A single tryptophan, the only one in the target, stands exposed on a helical surface that is otherwise rich in acidic and small polar side chains. The target is a DUF2508 domain-containing protein from Kurthia, and the binder is a nanobody (VHH) of 117 residues. Structures and binding effects alike are the output of a prediction model; none is a laboratory measurement.

Target sequence: MLEKFKVEDAQKAQWLYDSAEDTLAEIQTFLKAGHYAAAEIATEELHDNINQIRMLSKAKKDHDRLVRLAKSLKDKNIQAEVISCTSTHSI

Starting nanobody: QVQLQESGGGLVQAGGSLRLSCAASGSVSIIHSVGWYRQAPGKQRELVAVITERGIFIADSVKGRFTISRDNAKNTVYLQMDSLRPEDTAVYYCNAFLRGSGGEQYWGQGTQVTVSS

Folding the sequences together gives this model.
Amino acid sequence: MLEKFKVEDAQKAQWLYDSAEDTLAEIQTFLKAGHYAAAEIATEELHDNINQIRMLSKAKKDHDRLVRLAKSLKDKNIQAEVISCTSTHSI
Amino acid sequence: QVQLQESGGGLVQAGGSLRLSCAASGSVSIIHSVGWYRQAPGKQRELVAVITERGIFIADSVKGRFTISRDNAKNTVYLQMDSLRPEDTAVYYCNAFLRGSGGEQYWGQGTQVTVSS
Repeated sequence: MLEKFKVEDAQKAQWLYDSAEDTLAEIQTFLKAGHYAAAEIATEELHDNINQIRMLSKAKKDHDRLVRLAKSLKDKNIQAEVISCTSTHSI
Repeated sequence: QVQLQESGGGLVQAGGSLRLSCAASGSVSIIHSVGWYRQAPGKQRELVAVITERGIFIADSVKGRFTISRDNAKNTVYLQMDSLRPEDTAVYYCNAFLRGSGGEQYWGQGTQVTVSS
């Protein structure tokens, strides 16, 4: 979990993973019981969970690129700071 | 073993209202989703409503009369039943999935709802 996501996102990512696993099992139960409308609603929820996980993973990848760029600029004796996409943590 | 506790059933006149509650008894696990089911004598159990983390399903037979909601602070799900009809008479059961249980289902013992004409 920690290597795939930013530290501040780790708890949210875990919540989304756990919710996705639970929702997947619920879809199976609704399908087996013939409750197809309920299964459809659960499928939409699963899609949203996975999409949010993907967005957090992208934010980590983007952050890591900025960190590598800042390190490269600092090694050339140039002052630089990595700006997080959630700059509320700069304080 | 974890048991769900339904409450709020009883006898009510047609056109009246009841609110059922589903809470986990003896459990610290958070309710993830709840389905409300009902079974009238001699009939098959039927799904009435579902609430997931972000989604709600209401069966056509009760749409516009029943609503489902949750209170995460109390780890409780509610079924609000308005404009009750004699055909709503049944034992109502909650079925819950708990967070982190890997899809394990938990059932309540049921609560009787009787709607007199």

Numbering is sequential along each chain, not a standard antibody scheme. The tryptophan is Trp15 of the target. The site runs along helical residues Trp15 to Phe30, passes His35 in a loop, and continues over helical residues Ala37 to Asp48. In the starting nanobody, CDR1 residues His32 and Ser33 hydrogen-bond to the target's Glu26. In CDR2, Val50 packs against target Phe30, Thr52 hydrogen-bonds to target Glu45, and Phe57 covers target Ala37 and Ala38. In CDR3, Phe97 lies on target Glu26 and Thr29, while Arg99 reaches Trp15. This nanobody is the first parent.

### Design 1: F97R

F97R, in CDR3, is predicted to bind far more weakly than the parent, which is retained. Phe97 packs against the target's Glu26 and Thr29; with Arg97 the model finds no reliable placement on the target. An arginine beside a glutamate looks reasonable on charge alone, so the contacts do not explain the size of the loss. Removal of the aromatic packing may contribute.

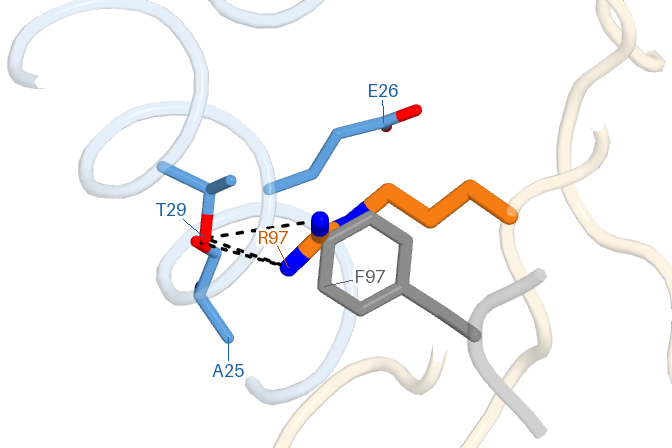
Close-up of F97R, with the old side chain in gray, the new one in orange and target residues Ala25, Glu26 and Thr29 in blue. Only one of the repeated predictions is pictured each time, with dashes for its possible hydrogen bonds; some don't hold up in repeat predictions, and the text doesn't count them.

### Design 2: S101Y

The CDR3 mutation S101Y underperforms the parent in silico and is not carried forward. Ser101 sits at the edge of the interface, only grazing the target's Asp22. Tyr101 leaves the model without a trustworthy pose. The likely reason is size: a bulky ring replaces one of the smallest side chains in a loop that lies close to the target.

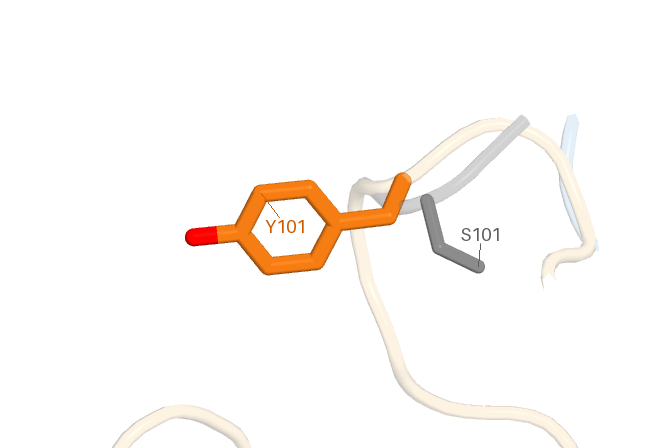
Close-up of S101Y, where no target residue is close enough to be drawn.

### Design 3: R54K and Q105N

R54K in CDR2 and Q105N in CDR3 are made together, and predicted affinity decreases; the parent stays. The Arg54 side chain hydrogen-bonds to the backbone of the target's Glu45 and to target Asn49, and its own backbone also bonds to Glu45. Lys54 keeps only packing against target Glu45 and Asp48. Binder Glu53 also loses its hydrogen bond to target Ser19. Residue 105 grazes target Thr29 before and after. The lost arginine hydrogen bonds are a plausible cause, but the two mutations are not separated.

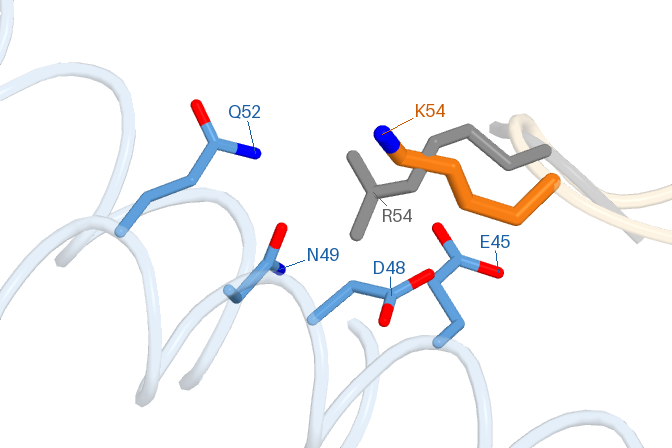
Close-up of R54K, with target residues Glu45, Asp48, Asn49 and Gln52.

### Design 4: H32R

With H32R, in CDR1, the nanobody is predicted to bind more weakly, so the parent remains in place. His32 hydrogen-bonds to the target's Ser19 and Glu26 and packs on Asp22 and Thr23. Arg32 gains salt bridges with target Glu26 and Glu45 and hydrogen-bonds to Ser19 and Thr23. Around it, however, binder Thr52 gives up its hydrogen bond to Glu45, and binder Glu53 loses its contacts with Trp15 and Ser19. The new charge pairs apparently do not repay the disturbance to neighboring residues.

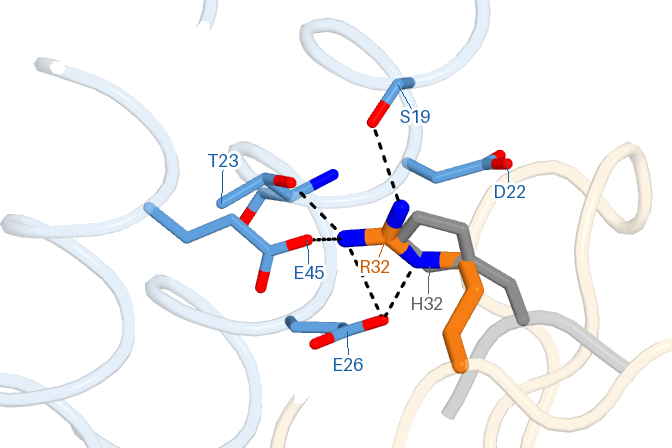
Close-up of H32R, with target residues Ser19, Asp22, Thr23, Glu26 and Glu45.

### Design 5: T52Q and F97R

T52Q in CDR2, combined with F97R in CDR3, outperforms the parent in silico and becomes the new parent. Thr52 hydrogen-bonds to the target's Glu45; the longer Gln52 instead hydrogen-bonds to target Glu26 and packs on Glu26, Ala42 and Glu45. Arg97, replacing a phenylalanine that packs on Glu26 and Thr29, now forms a salt bridge with Glu26. Binder Ile30 gains packing on Trp15, although Glu53 loses its own.

Arginine at 97 fails beside Thr52 yet is accepted beside Gln52, so its effect appears to depend on context. T52Q alone is not tested, and the gain belongs to the pair.

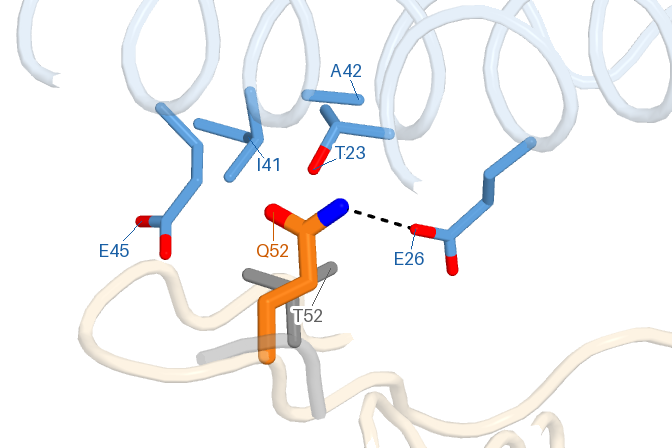
Close-up of T52Q, with target residues Thr23, Glu26, Ile41, Ala42 and Glu45.

### Design 6: R99Q

R99Q, in CDR3, leaves predicted affinity essentially unchanged, and the parent is kept. Both Arg99 and Gln99 pack on the target's Trp15, hydrogen-bond to its backbone and hydrogen-bond to target Ser19. The preserved contacts fit the neutral result, and suggest that a positive charge is not essential here. Two extra backbone hydrogen bonds, from binder Ser101 and Gly103 to target Asp22, bring no evident benefit.

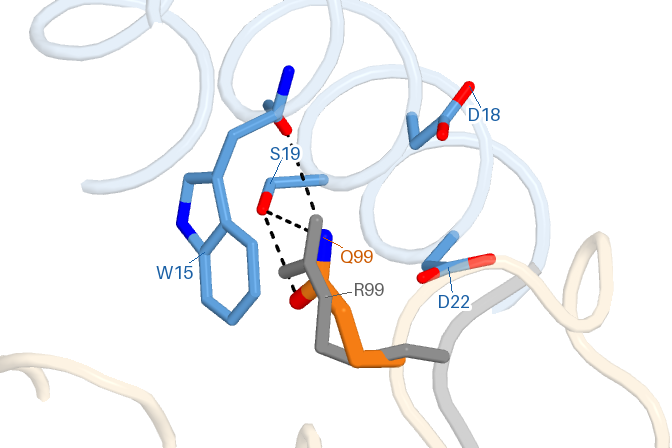
Close-up of R99Q, with target residues Trp15, Asp18, Ser19 and Asp22.

### Design 7: Q52N and G102A

Q52N in CDR2 and G102A in CDR3, introduced together, cause a large drop in predicted affinity; neither is carried forward. In the parent, Gln52 hydrogen-bonds to the target's Glu26 and packs on Glu26, Ala42 and Glu45, while the backbone of Gly102 hydrogen-bonds to target Asp22. The double mutant has no dependable pose. Asparagine is shorter than glutamine and may fall short of these contacts, and alanine adds bulk to the glycine, but the pair cannot be untangled.

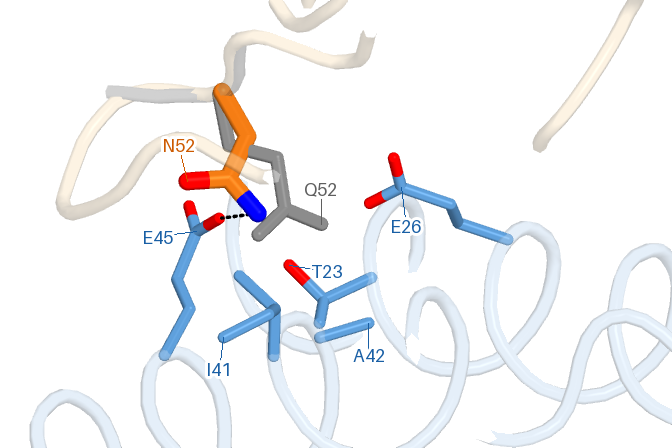
Close-up of Q52N, with target residues Thr23, Glu26, Ile41, Ala42 and Glu45.

### Design 8: F57L

F57L, in CDR2, is predicted to bind far more weakly, and the parent stands. Phe57 and Leu57 both pack on the target's Ala37, Ala38 and Ile41, so the contacts at this position do not account for the drop. Elsewhere, binder Ile30 and Glu53 lose contacts with Trp15, and the backbone of Gly55 loses its hydrogen bond to Glu45. One inference is that the aromatic ring fills this patch better than a branched aliphatic chain.

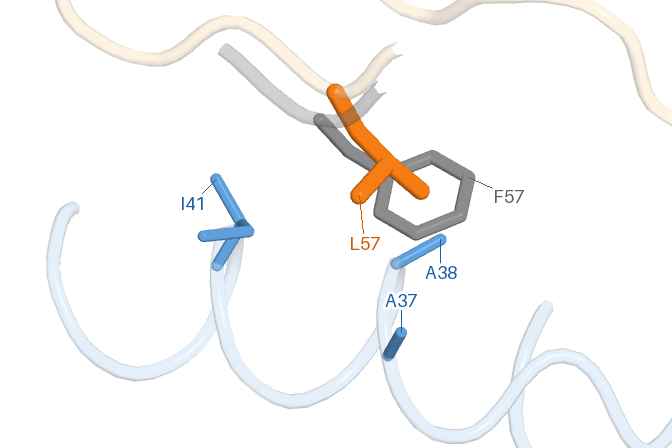
Close-up of F57L, with target residues Ala37, Ala38 and Ile41.

### Design 9: F57V

At the same position, F57V also underperforms the parent, which is unchanged. The smaller Val57 still touches the target's Ala37 and Ala38 but no longer reaches Ile41. Binder Gln52 partly compensates, packing on Ile41 and hydrogen-bonding to the backbone of Ala38. Meanwhile binder His32 loses its contacts with Ser19 and Thr23, and Ile30 loses Trp15. Lost size and aromaticity at 57 are the simplest explanation.

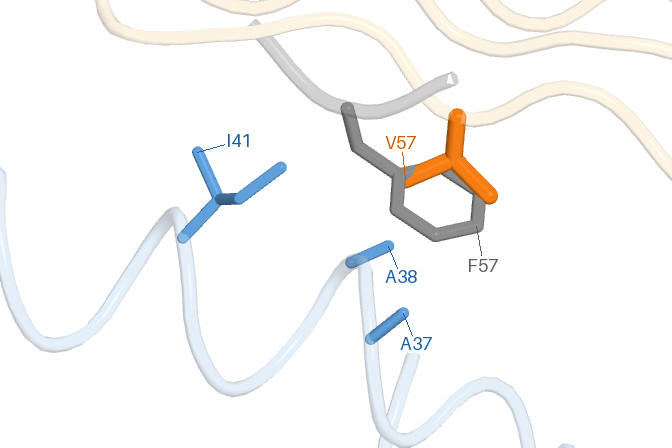
Close-up of F57V, with target residues Ala37, Ala38 and Ile41.

### Design 10: V50W

Predicted affinity increases with V50W, in CDR2, and this design becomes the parent. Val50 packs only on the target's Phe30. Trp50 covers Phe30, Ile41, Ala42 and Glu26, and also hydrogen-bonds to Glu26. Binder Gln52 shifts its hydrogen bond from Glu26 to Thr23, and Arg97 adds packing on Ala25. The gain probably reflects the larger aromatic surface laid over a mostly hydrophobic patch.

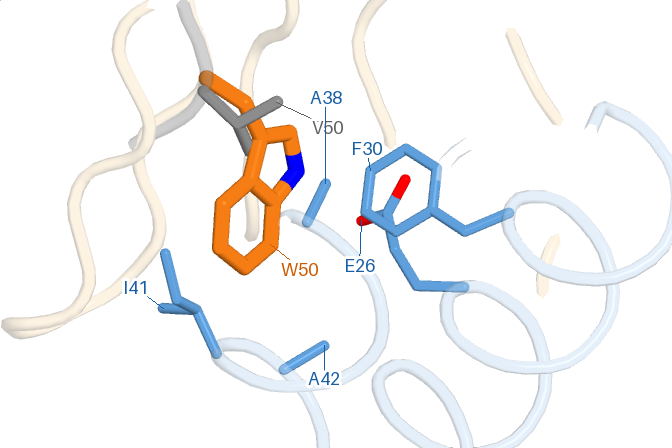
Close-up of V50W, with target residues Glu26, Phe30, Ala38, Ile41 and Ala42.

### Design 11: I30M

I30M, in CDR1, performs on a par with the parent in silico and is not adopted. Ile30 packs on the target's Trp15, whereas Met30 holds no steady contact with the target. Losing that packing at no visible cost suggests that residue 30 contributes little to predicted binding.

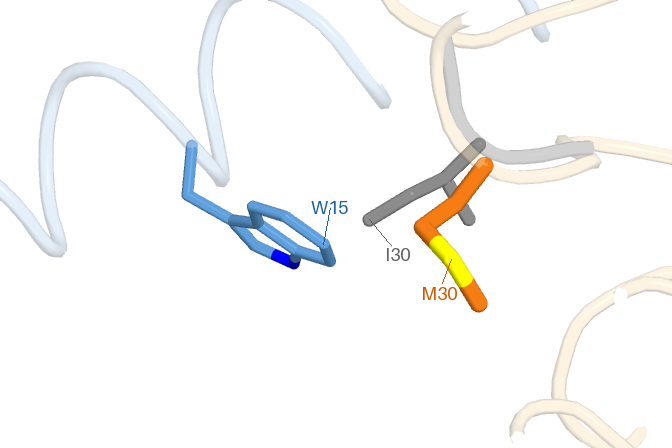
Close-up of I30M, with target residue Trp15.

### Design 12: R97K

R97K, in CDR3, is predicted to bind about as tightly as the parent, which stays. Arg97 forms a salt bridge with the target's Glu26, hydrogen-bonds to Thr29 and packs on Ala25. Lys97 retains the salt bridge but loses the other two contacts, and binder Gly103 loses its backbone hydrogen bond to Asp22. The shared positive charge appears to be what matters most.

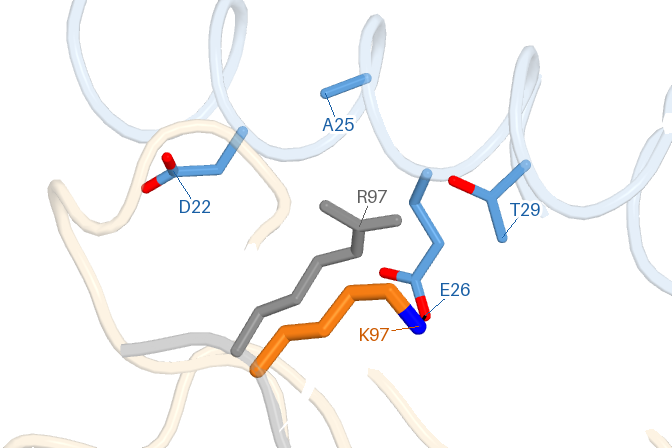
Close-up of R97K, with target residues Asp22, Ala25, Glu26 and Thr29.

### Design 13: S33R

S33R, in CDR1, is predicted to bind far more weakly, so the parent is retained. Ser33 makes one compact hydrogen bond to the target's Glu26. With Arg33 no convincing pose emerges, even though the charge is opposite to that of Glu26. Bulk at a tightly packed spot is the likely problem.

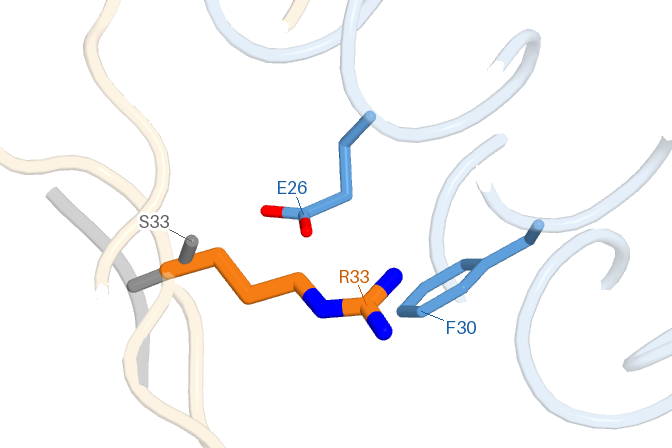
Close-up of S33R, the variant laid onto the earlier design's pose, with target residues Glu26 and Phe30.

### Design 14: R99H

R99H, in CDR3, outperforms the parent in silico and replaces it. Arg99 packs on the target's Trp15, hydrogen-bonds to its backbone and to Ser19, and forms a salt bridge with Asp18. His99 gives up these polar bonds and simply packs on Trp15, Asp18 and Ser19. Fewer polar contacts thus accompany a better prediction, perhaps because an aromatic ring suits the neighboring tryptophan.

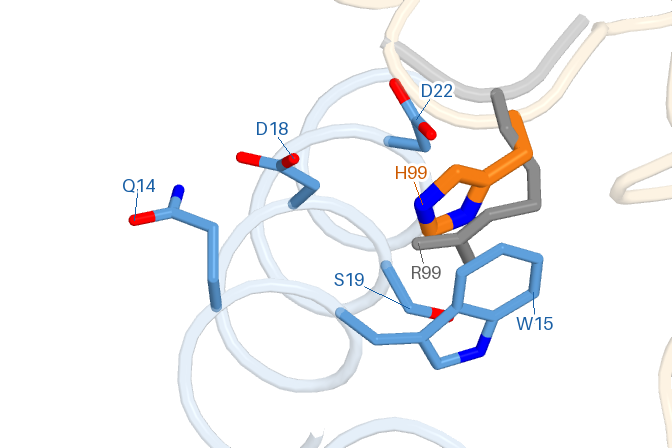
Close-up of R99H, with target residues Gln14, Trp15, Asp18, Ser19 and Asp22.

### Design 15: R97E

R97E, in CDR3, produces a large loss in predicted affinity, and the parent holds. Arg97 forms a salt bridge with the target's Glu26 and hydrogen-bonds to Thr29; Glu97 yields no credible pose. Placing a negative charge against Glu26, with Asp22 nearby, probably creates repulsion where there was attraction.

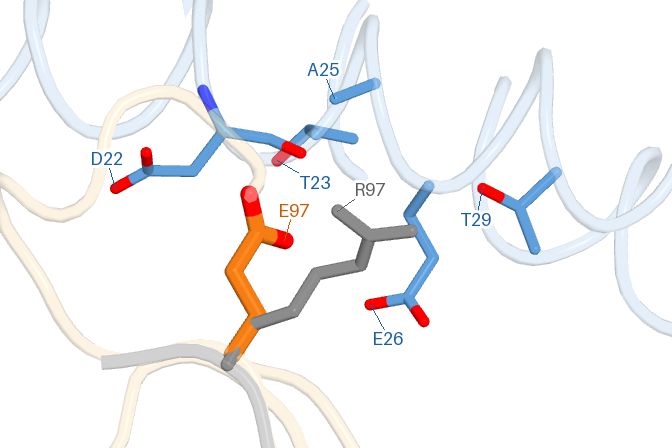
Close-up of R97E, the variant laid onto the earlier design's pose, with target residues Asp22, Thr23, Ala25, Glu26 and Thr29.

### Design 16: F57Y

F57Y, in CDR2, gives no appreciable change in predicted affinity, and the parent is kept. Phe57 and Tyr57 pack on the same target residues, Ala37, Ala38 and Ile41. The added hydroxyl seems neither to help nor to hurt, provided the ring is present.

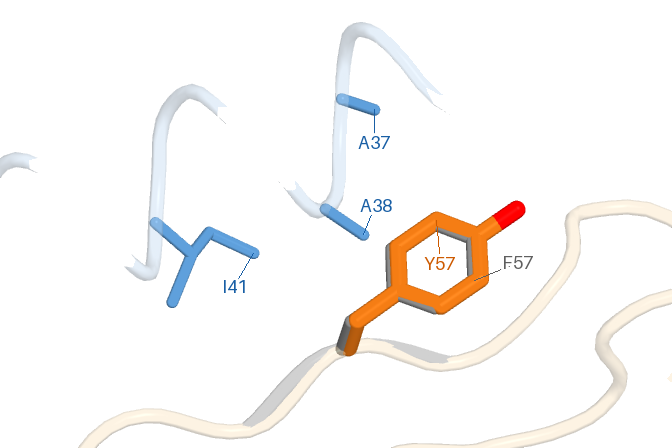
Close-up of F57Y, with target residues Ala37, Ala38 and Ile41.

### The best design

The best design overall is the R99H design, which combines T52Q, F97R, V50W and R99H. It is predicted to bind far more tightly than the starting nanobody, with a confidently modelled interface.

Final nanobody: QVQLQESGGGLVQAGGSLRLSCAASGSVSIIHSVGWYRQAPGKQRELVAWIQERGIFIADSVKGRFTISRDNAKNTVYLQMDSLRPEDTAVYYCNARLHGSGGEQYWGQGTQVTVSS

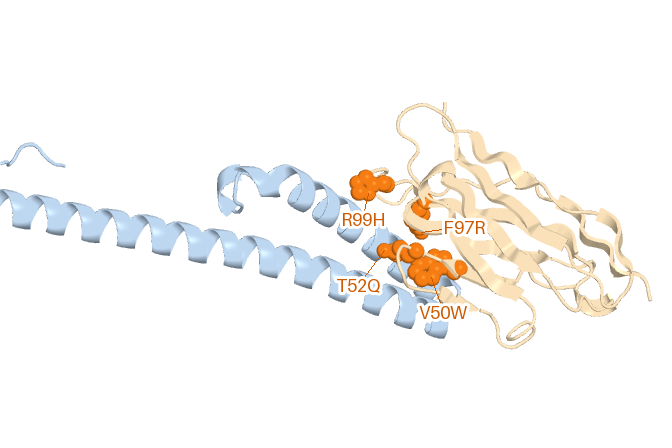
The whole final complex, with the target in pale blue, the binder in pale orange and the side chains that differ from the start as orange spheres.

### What this site favors

The predictions favor aromatic surface at two CDR2 positions. Residue 50 gains from tryptophan over the target's Phe30, Ile41 and Ala42, and residue 57 needs a phenylalanine or tyrosine ring over Ala37, Ala38 and Ile41; leucine and valine both lose there.

The target's Glu26 favors a positive partner at residue 97, where arginine and lysine are equivalent and glutamate is very poor. That preference holds with Gln52 present; arginine beside Thr52 fails. Gln52 itself looks useful, but it is only ever tested alongside other mutations.

Against Trp15, histidine at residue 99 is favored over arginine, and glutamine merely matches arginine. Residue 30 tolerates change.

Positive charge is not a universal remedy on this acidic surface: arginine is unfavorable at residues 32 and 33, where histidine and serine fit. Bulk is also best avoided at residue 101. Arg54 is worth keeping for its contacts with Glu45 and Asp48, as is Gly102 for its backbone hydrogen bond to Asp22, though the evidence for both comes from paired mutations.